# Tuning a minibinder against tRNA pseudouridine synthase A

The surface covered by this binder was made almost entirely of loops, rich in arginine and lysine and dotted with aromatic and aliphatic side chains. It belonged to tRNA pseudouridine synthase A from the PVC group of bacteria, and the binder was a three-helix design of 71 residues. All structures and binding outcomes described here were computed, not measured.

Target sequence: MSTRYKMKISYDGTNYAGWQVQPKHRTVQGEIEHLLREMTGQKRVRLESSGRTDTGVHARAQVAHFDVKEPIKDAGYFQRGLNAQIDRDIRILTLEKVSSDFHARFSAVGKEYRYFIYNGMIVPPTKRLYRLQEGRALDVDRMRAAAALLVGTHDFAPFAANRKVPIKDTVRTIHSCYVRKHGADITFEVQGNGFLYKMVRGLAGFLIHVGIGRLEPDSAIDILEHGKRTAKVQTAQPHGLFLWKVFY

Starting binder sequence: GPDKFTPEEKELVDELRDVADHYANEYPQAYYEFLDILSEYLEKMGRAESDQFEALLFQAAEEMQKVADKQ

Structure prediction before any mutation:
Amino acid sequence: MSTRYKMKISYDGTNYAGWQVQPKHRTVQGEIEHLLREMTGQKRVRLESSGRTDTGVHARAQVAHFDVKEPIKDAGYFQRGLNAQIDRDIRILTLEKVSSDFHARFSAVGKEYRYFIYNGMIVPPTKRLYRLQEGRALDVDRMRAAAALLVGTHDFAPFAANRKVPIKDTVRTIHSCYVRKHGADITFEVQGNGFLYKMVRGLAGFLIHVGIGRLEPDSAIDILEHGKRTAKVQTAQPHGLFLWKVFY
Amino acid sequence: GPDKFTPEEKELVDELRDVADHYANEYPQAYYEFLDILSEYLEKMGRAESDQFEALLFQAAEEMQKVADKQ
């Protein structure tokens, strides 16, 4: 019988090919699993997250779990050991023993994403990796009107990546969807029960086009009713996107 | 970097991962079987020529469907 640990993880995704391990690329999961194997002595340690993040997408608070054969005697010391060895663009915020019934992915009831936009001609250099720069004026009231129409249970395939393999279940629920403005900083905040591949970046791209006046707010209804992705939805770049919080 | 999947290859790798996610969500009782298939086909893609990626994607999806059919 193994012992399960939950970790909360913050990362700057700039130099990673996303969360999930893949050949040929450096990933957040891969970096942490390597250290977990070394520090536990186990040949295999699978670090399972609430969900993957795309190449270049950030996380304020990703959640993952892993199992070990021998309980970690001092979780705080182990956490400090991880943070001392891993590159500084990844930080383990918490590490705690949990029930074997906890699952980072399947115990989650929802997630919050935030998409950060700098609405100005010159993004501050220290923010350039964490803000989508948009030089055209964004009408936040129009964006808010569109965001309100996205709330609820819909088939969100029109906002997600296209697929070669057909998958049937593309219905998701957005619980809340807000647009906030603080000076030149415009933030799209969305909470829902689950998100399709590239869906939040599609939603952000759509809201930007509403904000610059290329789409009407009620285009949200027409897009959702289309059942598939059209050219009206363009996926926003990944560097503005943060996995903000996972709900349990 | 220079030893990366091409953009076209990356899209197919990302789709394979997305397909595995959908099967795992719909059939969580077979989660580890889907992860095993995913790992197997990711490794195959890492060794394959670009023109084999789409066939590998469809093969992986077919294996996952067979697991799903047993649920």

In the starting model, the binder's helix 1 ran past the target's R52, R105, R163 and Y197. Helix 2 reached the target's R46, E48 and F106, while helix 3 leaned on the target's K164 and V165. The binder's N-terminal loop lay beside the target's P23, K24 and H25.

Each mutant was made from the best design so far, called the template, and compared with it.

## 1. L38V

L38V left predicted binding essentially unchanged. In helix 2, the binder's L38 had only grazed the target's Q20, and the shorter valine made no lasting contact. Elsewhere, the binder's F5 lost its packing on the target's P23 and K24, and the binder's K10 lost a hydrogen bond to the target's T55. The leucine probably contributed little to the interface, and the starting design remained the template.

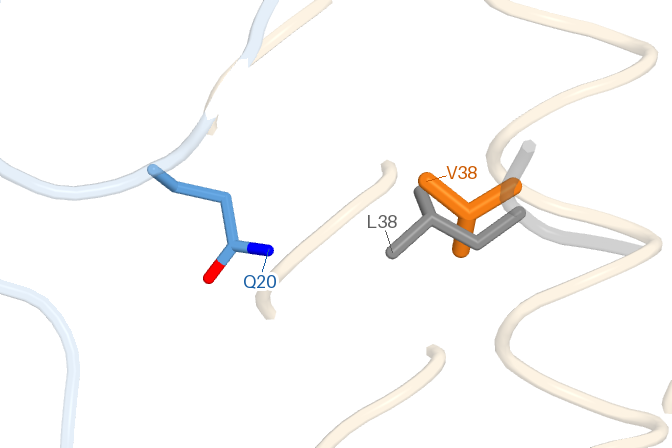
L38V near the target's Q20, with the old side chain in gray, the new one in orange and the target residue in blue. Dashes in these pictures mark polar contacts in a single prediction; the text counts only contacts that most of the models share.

## 2. F5L

F5L brought neither a predicted gain nor a loss. In the binder's N-terminal loop, phenylalanine had rested against the target's P23, K24 and H25, and leucine still reached K24 and H25. The binder's R17 picked up packing on the target's Q22, while the binder's H22 lost its hydrogen bond to the target's R163. A smaller hydrophobic side chain seemed adequate here, but the mutation was not kept.

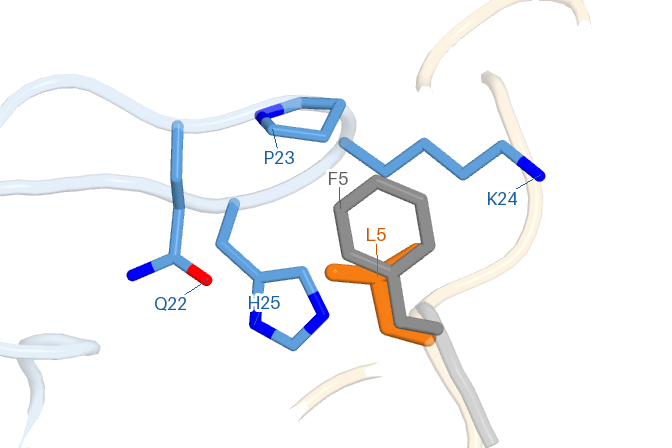
F5L beside the target's Q22, P23, K24 and H25.

## 3. D21E

D21E was predicted to diminish binding sharply. From helix 1, the binder's D21 had formed salt bridges with the target's R52 and R105, along with a backbone hydrogen bond to R105. Glutamate preserved the salt bridges but not that bond. The binder also lost the hydrogen bond from R17 to the target's Q20 and the packing of F5 on the target's P23. Because the charge was unchanged, the extra methylene probably disturbed a close geometric fit.

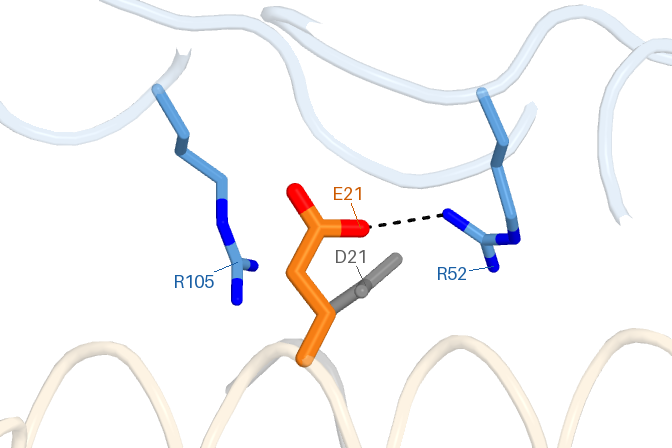
D21E with the target's R52 and R105.

## 4. L42R

A predicted loss followed L42R. The helix 2 leucine had touched the target's P23, whereas arginine spread over the target's Q20, Q22 and P23 and hydrogen-bonded to the backbone of V21. Meanwhile, the binder's F5 left the target's P23 and K24, and the binder's R17 lost its hydrogen bond to the target's Q20. A wider reach did not help, perhaps because the long, charged side chain displaced its neighbours from this loop.

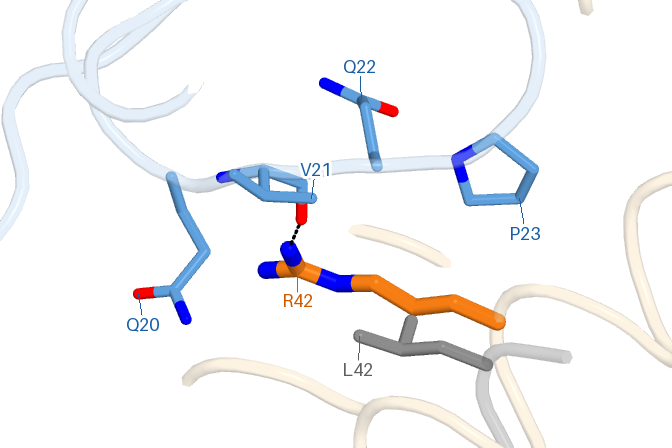
L42R alongside the target's Q20, V21, Q22 and P23.

## 5. D14M

With D14M, predicted binding held steady. The binder's D14, in helix 1, had packed against the target's Y197 and hydrogen-bonded to it; methionine retained only the packing. The binder's N-terminal loop gained contacts with the target's Y16, K24 and T55, although its F5 left the target's P23 and K24. The binder's D18 also stopped touching the target's Y197. These changes may have offset one another, and the template stayed as it was.

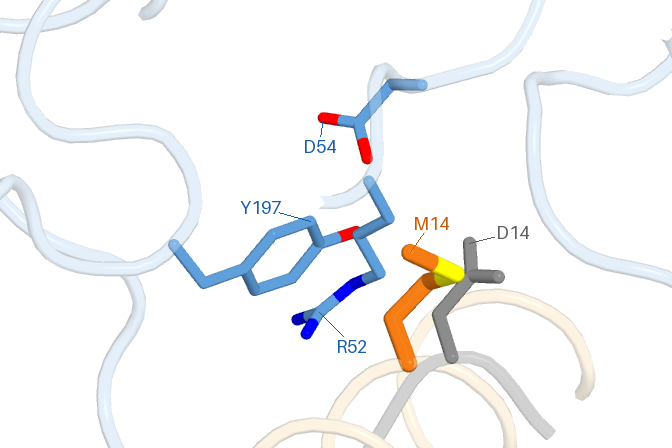
D14M near the target's R52, D54 and Y197.

## 6. F58W

F58W produced a large predicted loss. Like the phenylalanine before it, this helix 3 tryptophan lay against the target's K164 and V165. However, the binder shifted on the target, and its F5 came away from the target's P23, K24 and H25. The larger ring probably could not fit without moving the binder, at a cost to contacts elsewhere.

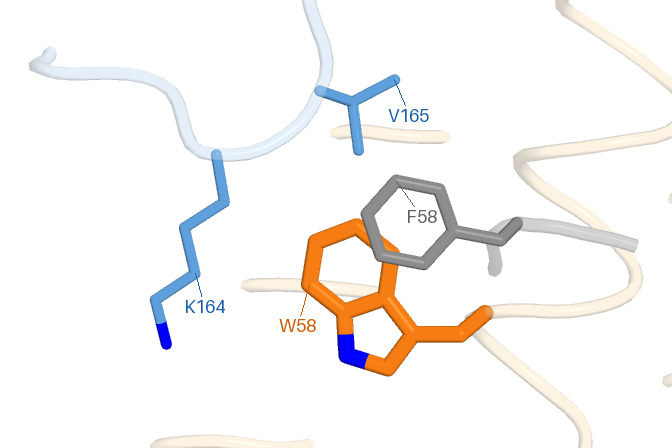
F58W with the target's K164 and V165.

## 7. D18R

D18R was predicted to diminish binding severely. In helix 1, the binder's D18 had made a salt bridge with the target's R163 and rested on Y197. The mutant could not be placed reliably on the target, so its contacts were unknown. Reversing the charge plausibly replaced attraction with repulsion in this arginine-rich region.

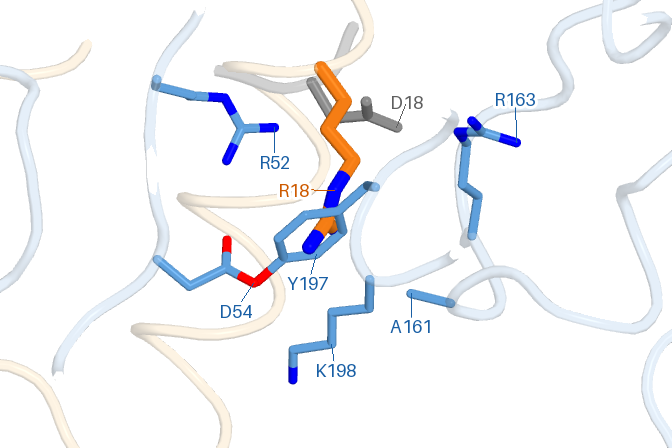
D18R laid onto the template's pose, among target residues including R52, R163, Y197 and K198.

## 8. D18S

The predicted loss from D18S was large. Serine is small and uncharged, and it could not reproduce the aspartate's salt bridge with the target's R163. Again, no dependable binding arrangement emerged. Together with D18R, this suggested that losing the aspartate was damaging in itself, even without added bulk or positive charge.

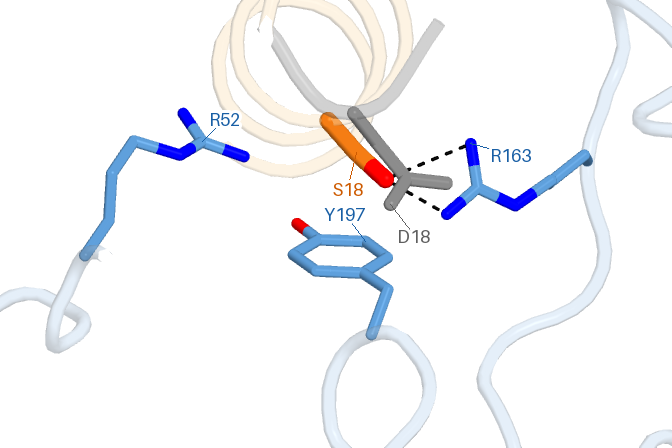
D18S with the target's R52, R163 and Y197.

## 9. H22Q

H22Q led to a steep predicted loss. The binder's H22, in helix 1, had hydrogen-bonded to the target's R163 and packed against R163 and I167. With glutamine, the binder's position became uncertain. Glutamine can form hydrogen bonds too, so the shape and packing of the histidine ring may have been what mattered.

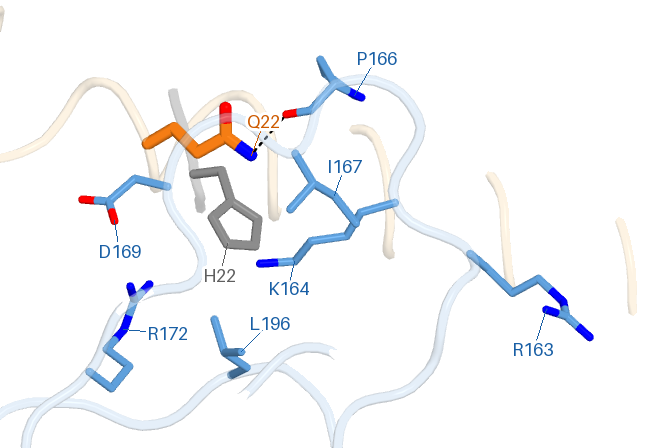
H22Q among target residues including R163, I167, D169 and R172.

## 10. D21L

D21L was predicted to diminish binding greatly. Leucine branches much as aspartate does, but it has no carboxylate to pair with the target's R52 and R105, and the mutant found no convincing placement. Along with D21E, this hinted that neither charge nor shape alone could substitute for aspartate.

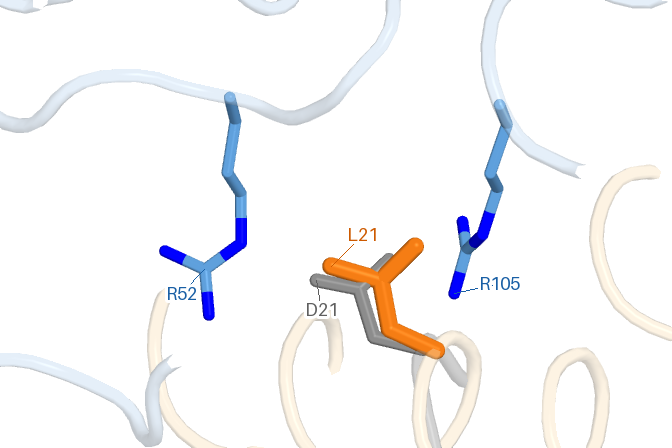
D21L laid onto the template's pose, beside the target's R52 and R105.

## 11. K4S

K4S was predicted to boost binding. In the binder's N-terminal loop, lysine had packed against the target's H25, whereas serine only brushed K24 and H25. The binder's G1 gained a backbone hydrogen bond to the target's K24. Removing a long, positive side chain beside this basic stretch of the target may have let the terminus settle more comfortably. The K4S mutant became the template.

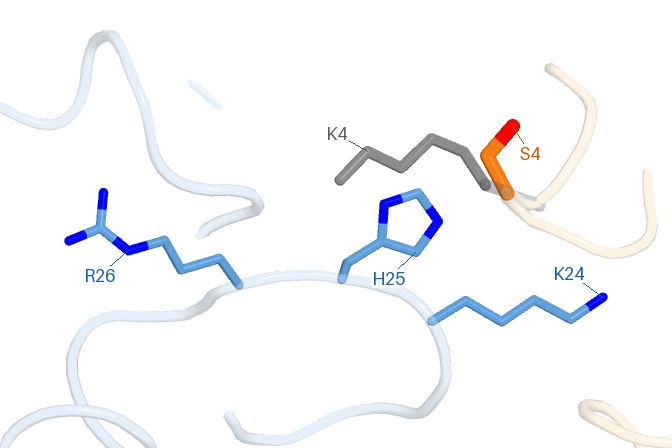
K4S beside the target's K24, H25 and R26.

## 12. G1W

G1W caused a large predicted loss. The binder's terminal glycine had made a backbone hydrogen bond to the target's K24, and tryptophan exchanged it for packing on the target's A17 and H25. Glycine's small size and flexibility may have allowed a loop arrangement that the bulky ring prevented. The K4S template was retained.

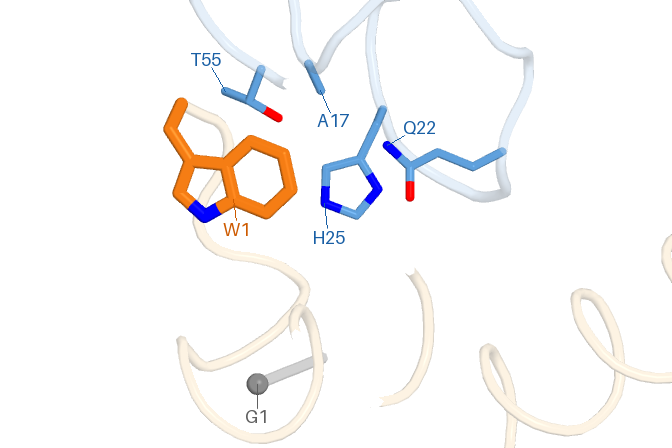
G1W near the target's A17, Q22, H25 and T55, with the old binder laid onto the new pose.

## 13. R17Q

R17Q gave a predicted gain. In the template, this helix 1 arginine had packed against the target's Q20, Q22 and R52, hydrogen-bonding to Q20 and the backbone of V21. Glutamine kept only the packing on Q20 and R52. Nearby, the binder's K10 gained a hydrogen bond to the target's Q22, and the binder's D21 settled against the target's R52.

Removing a positive charge next to the target's R52 probably outweighed the lost hydrogen bonds. The mutation was carried forward, making K4S/R17Q the template.

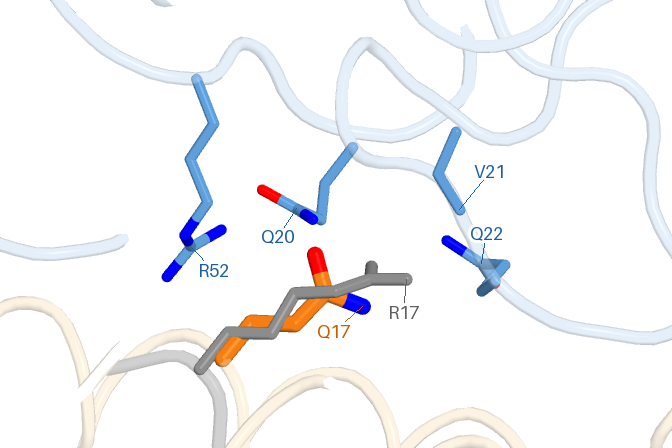
R17Q with the target's Q20, V21, Q22 and R52.

## 14. V19M

V19M made no appreciable difference to predicted binding. At this helix 1 position, valine and methionine each lay against the target's V165, and in the mutant the binder's L57 also reached the target's K164. Either hydrophobic side chain appeared to serve, and the template kept its valine.

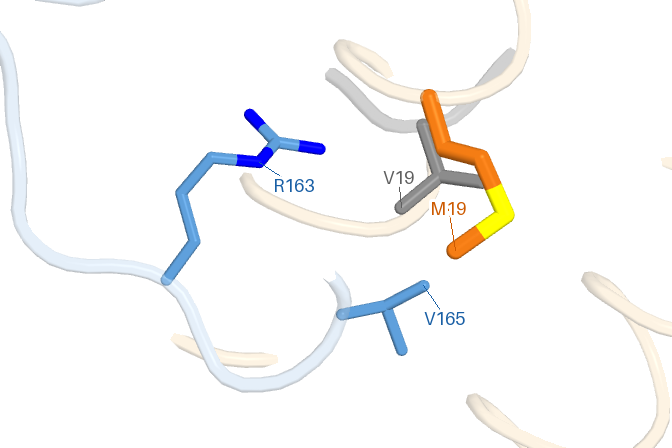
V19M near the target's R163 and V165.

## 15. Y32D

Predicted binding stayed about level with Y32D. The binder's Y32, in helix 2, had covered the target's R46 and E48 and hydrogen-bonded to E48. Aspartate gave up those contacts and put a like charge near E48, while the binder's D21 gained packing on the target's R105. The contacts did not explain why this was tolerated. The mutation was not adopted.

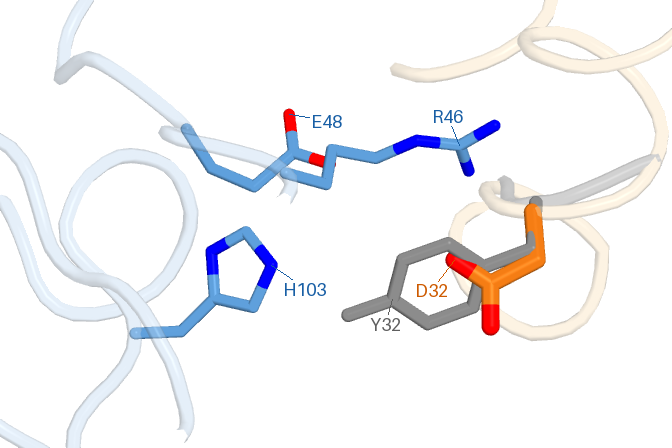
Y32D beside the target's R46, E48 and H103.

## 16. D21W

D21W was predicted to diminish binding. The aspartate's salt bridges with the target's R52 and R105 disappeared, as did its backbone hydrogen bond to R105. Tryptophan instead packed against those arginines and hydrogen-bonded to the target's Q20. The binder's G46 gained a backbone hydrogen bond to the target's K24, and the binder's Y31 lost contact with the target's R105. Aromatic rings can interact favorably with arginine, which may have provided partial compensation.

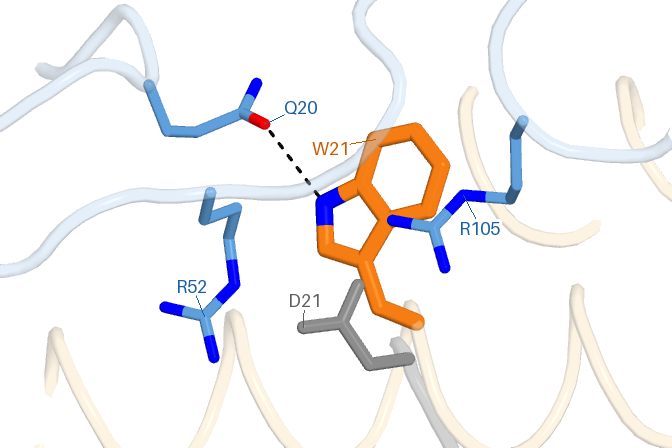
D21W with the target's Q20, R52 and R105.

## 17. D21L

On the K4S/R17Q template, D21L again brought a large predicted loss. Without the aspartate's pairing with the target's R52 and R105, the binder had no reliable placement. Leucine offers arginine neither a charge nor an aromatic face, which might explain why it fared worse than tryptophan. The retained mutations did not make the aspartate dispensable.

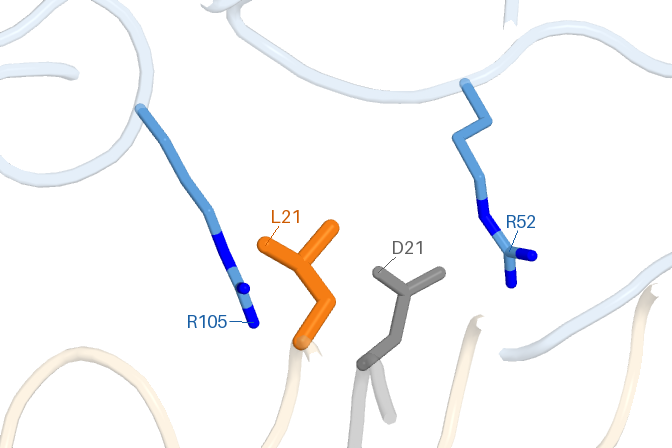
D21L near the target's R52 and R105.

## The final design

The best design was K4S/R17Q, with a confidently modelled interface and a large predicted gain in binding over the start.

Final binder sequence: GPDSFTPEEKELVDELQDVADHYANEYPQAYYEFLDILSEYLEKMGRAESDQFEALLFQAAEEMQKVADKQ

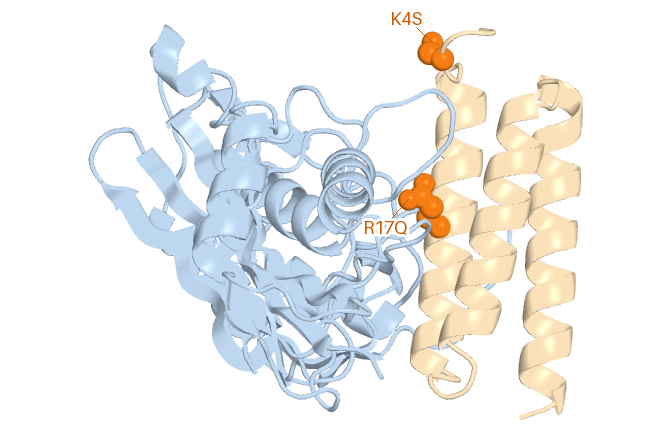
The whole final complex, with the target in pale blue, the binder in pale orange and the K4S/R17Q side chains as orange spheres.

## What the predictions favored

The predictions favored a helix 1 that presented well-placed acids to the target's arginines. In the final model, the binder's D18 paired with the target's R52 and R163, and the binder's D21 with the target's R52 and R105. Every replacement tried at these positions was a predicted loss, even glutamate at position 21. Histidine was strongly preferred to glutamine at binder position 22, beside the target's I167.

Packing surrounded this charged centre. The binder's V19, L57, F58 and A61 gathered around the target's V165, with methionine tolerated at position 19 but tryptophan disfavored at 58. The binder's E15 hydrogen-bonded to the backbone of the target's K164 and V165, and the binder's Y31 lay across the target's E48, H103, R105 and F106, although neither position was tested. Binder positions 5, 14, 32 and 38 each tolerated the one substitution tried.

Both predicted gains came from replacing a positive binder residue near basic target residues with a neutral, polar one: serine at position 4 and glutamine at 17. For a binder to this surface, the predictions favored keeping those residues along with D18, D21 and H22, while avoiding arginine at positions 18 and 42 and the bulk of tryptophan at positions 1 and 58.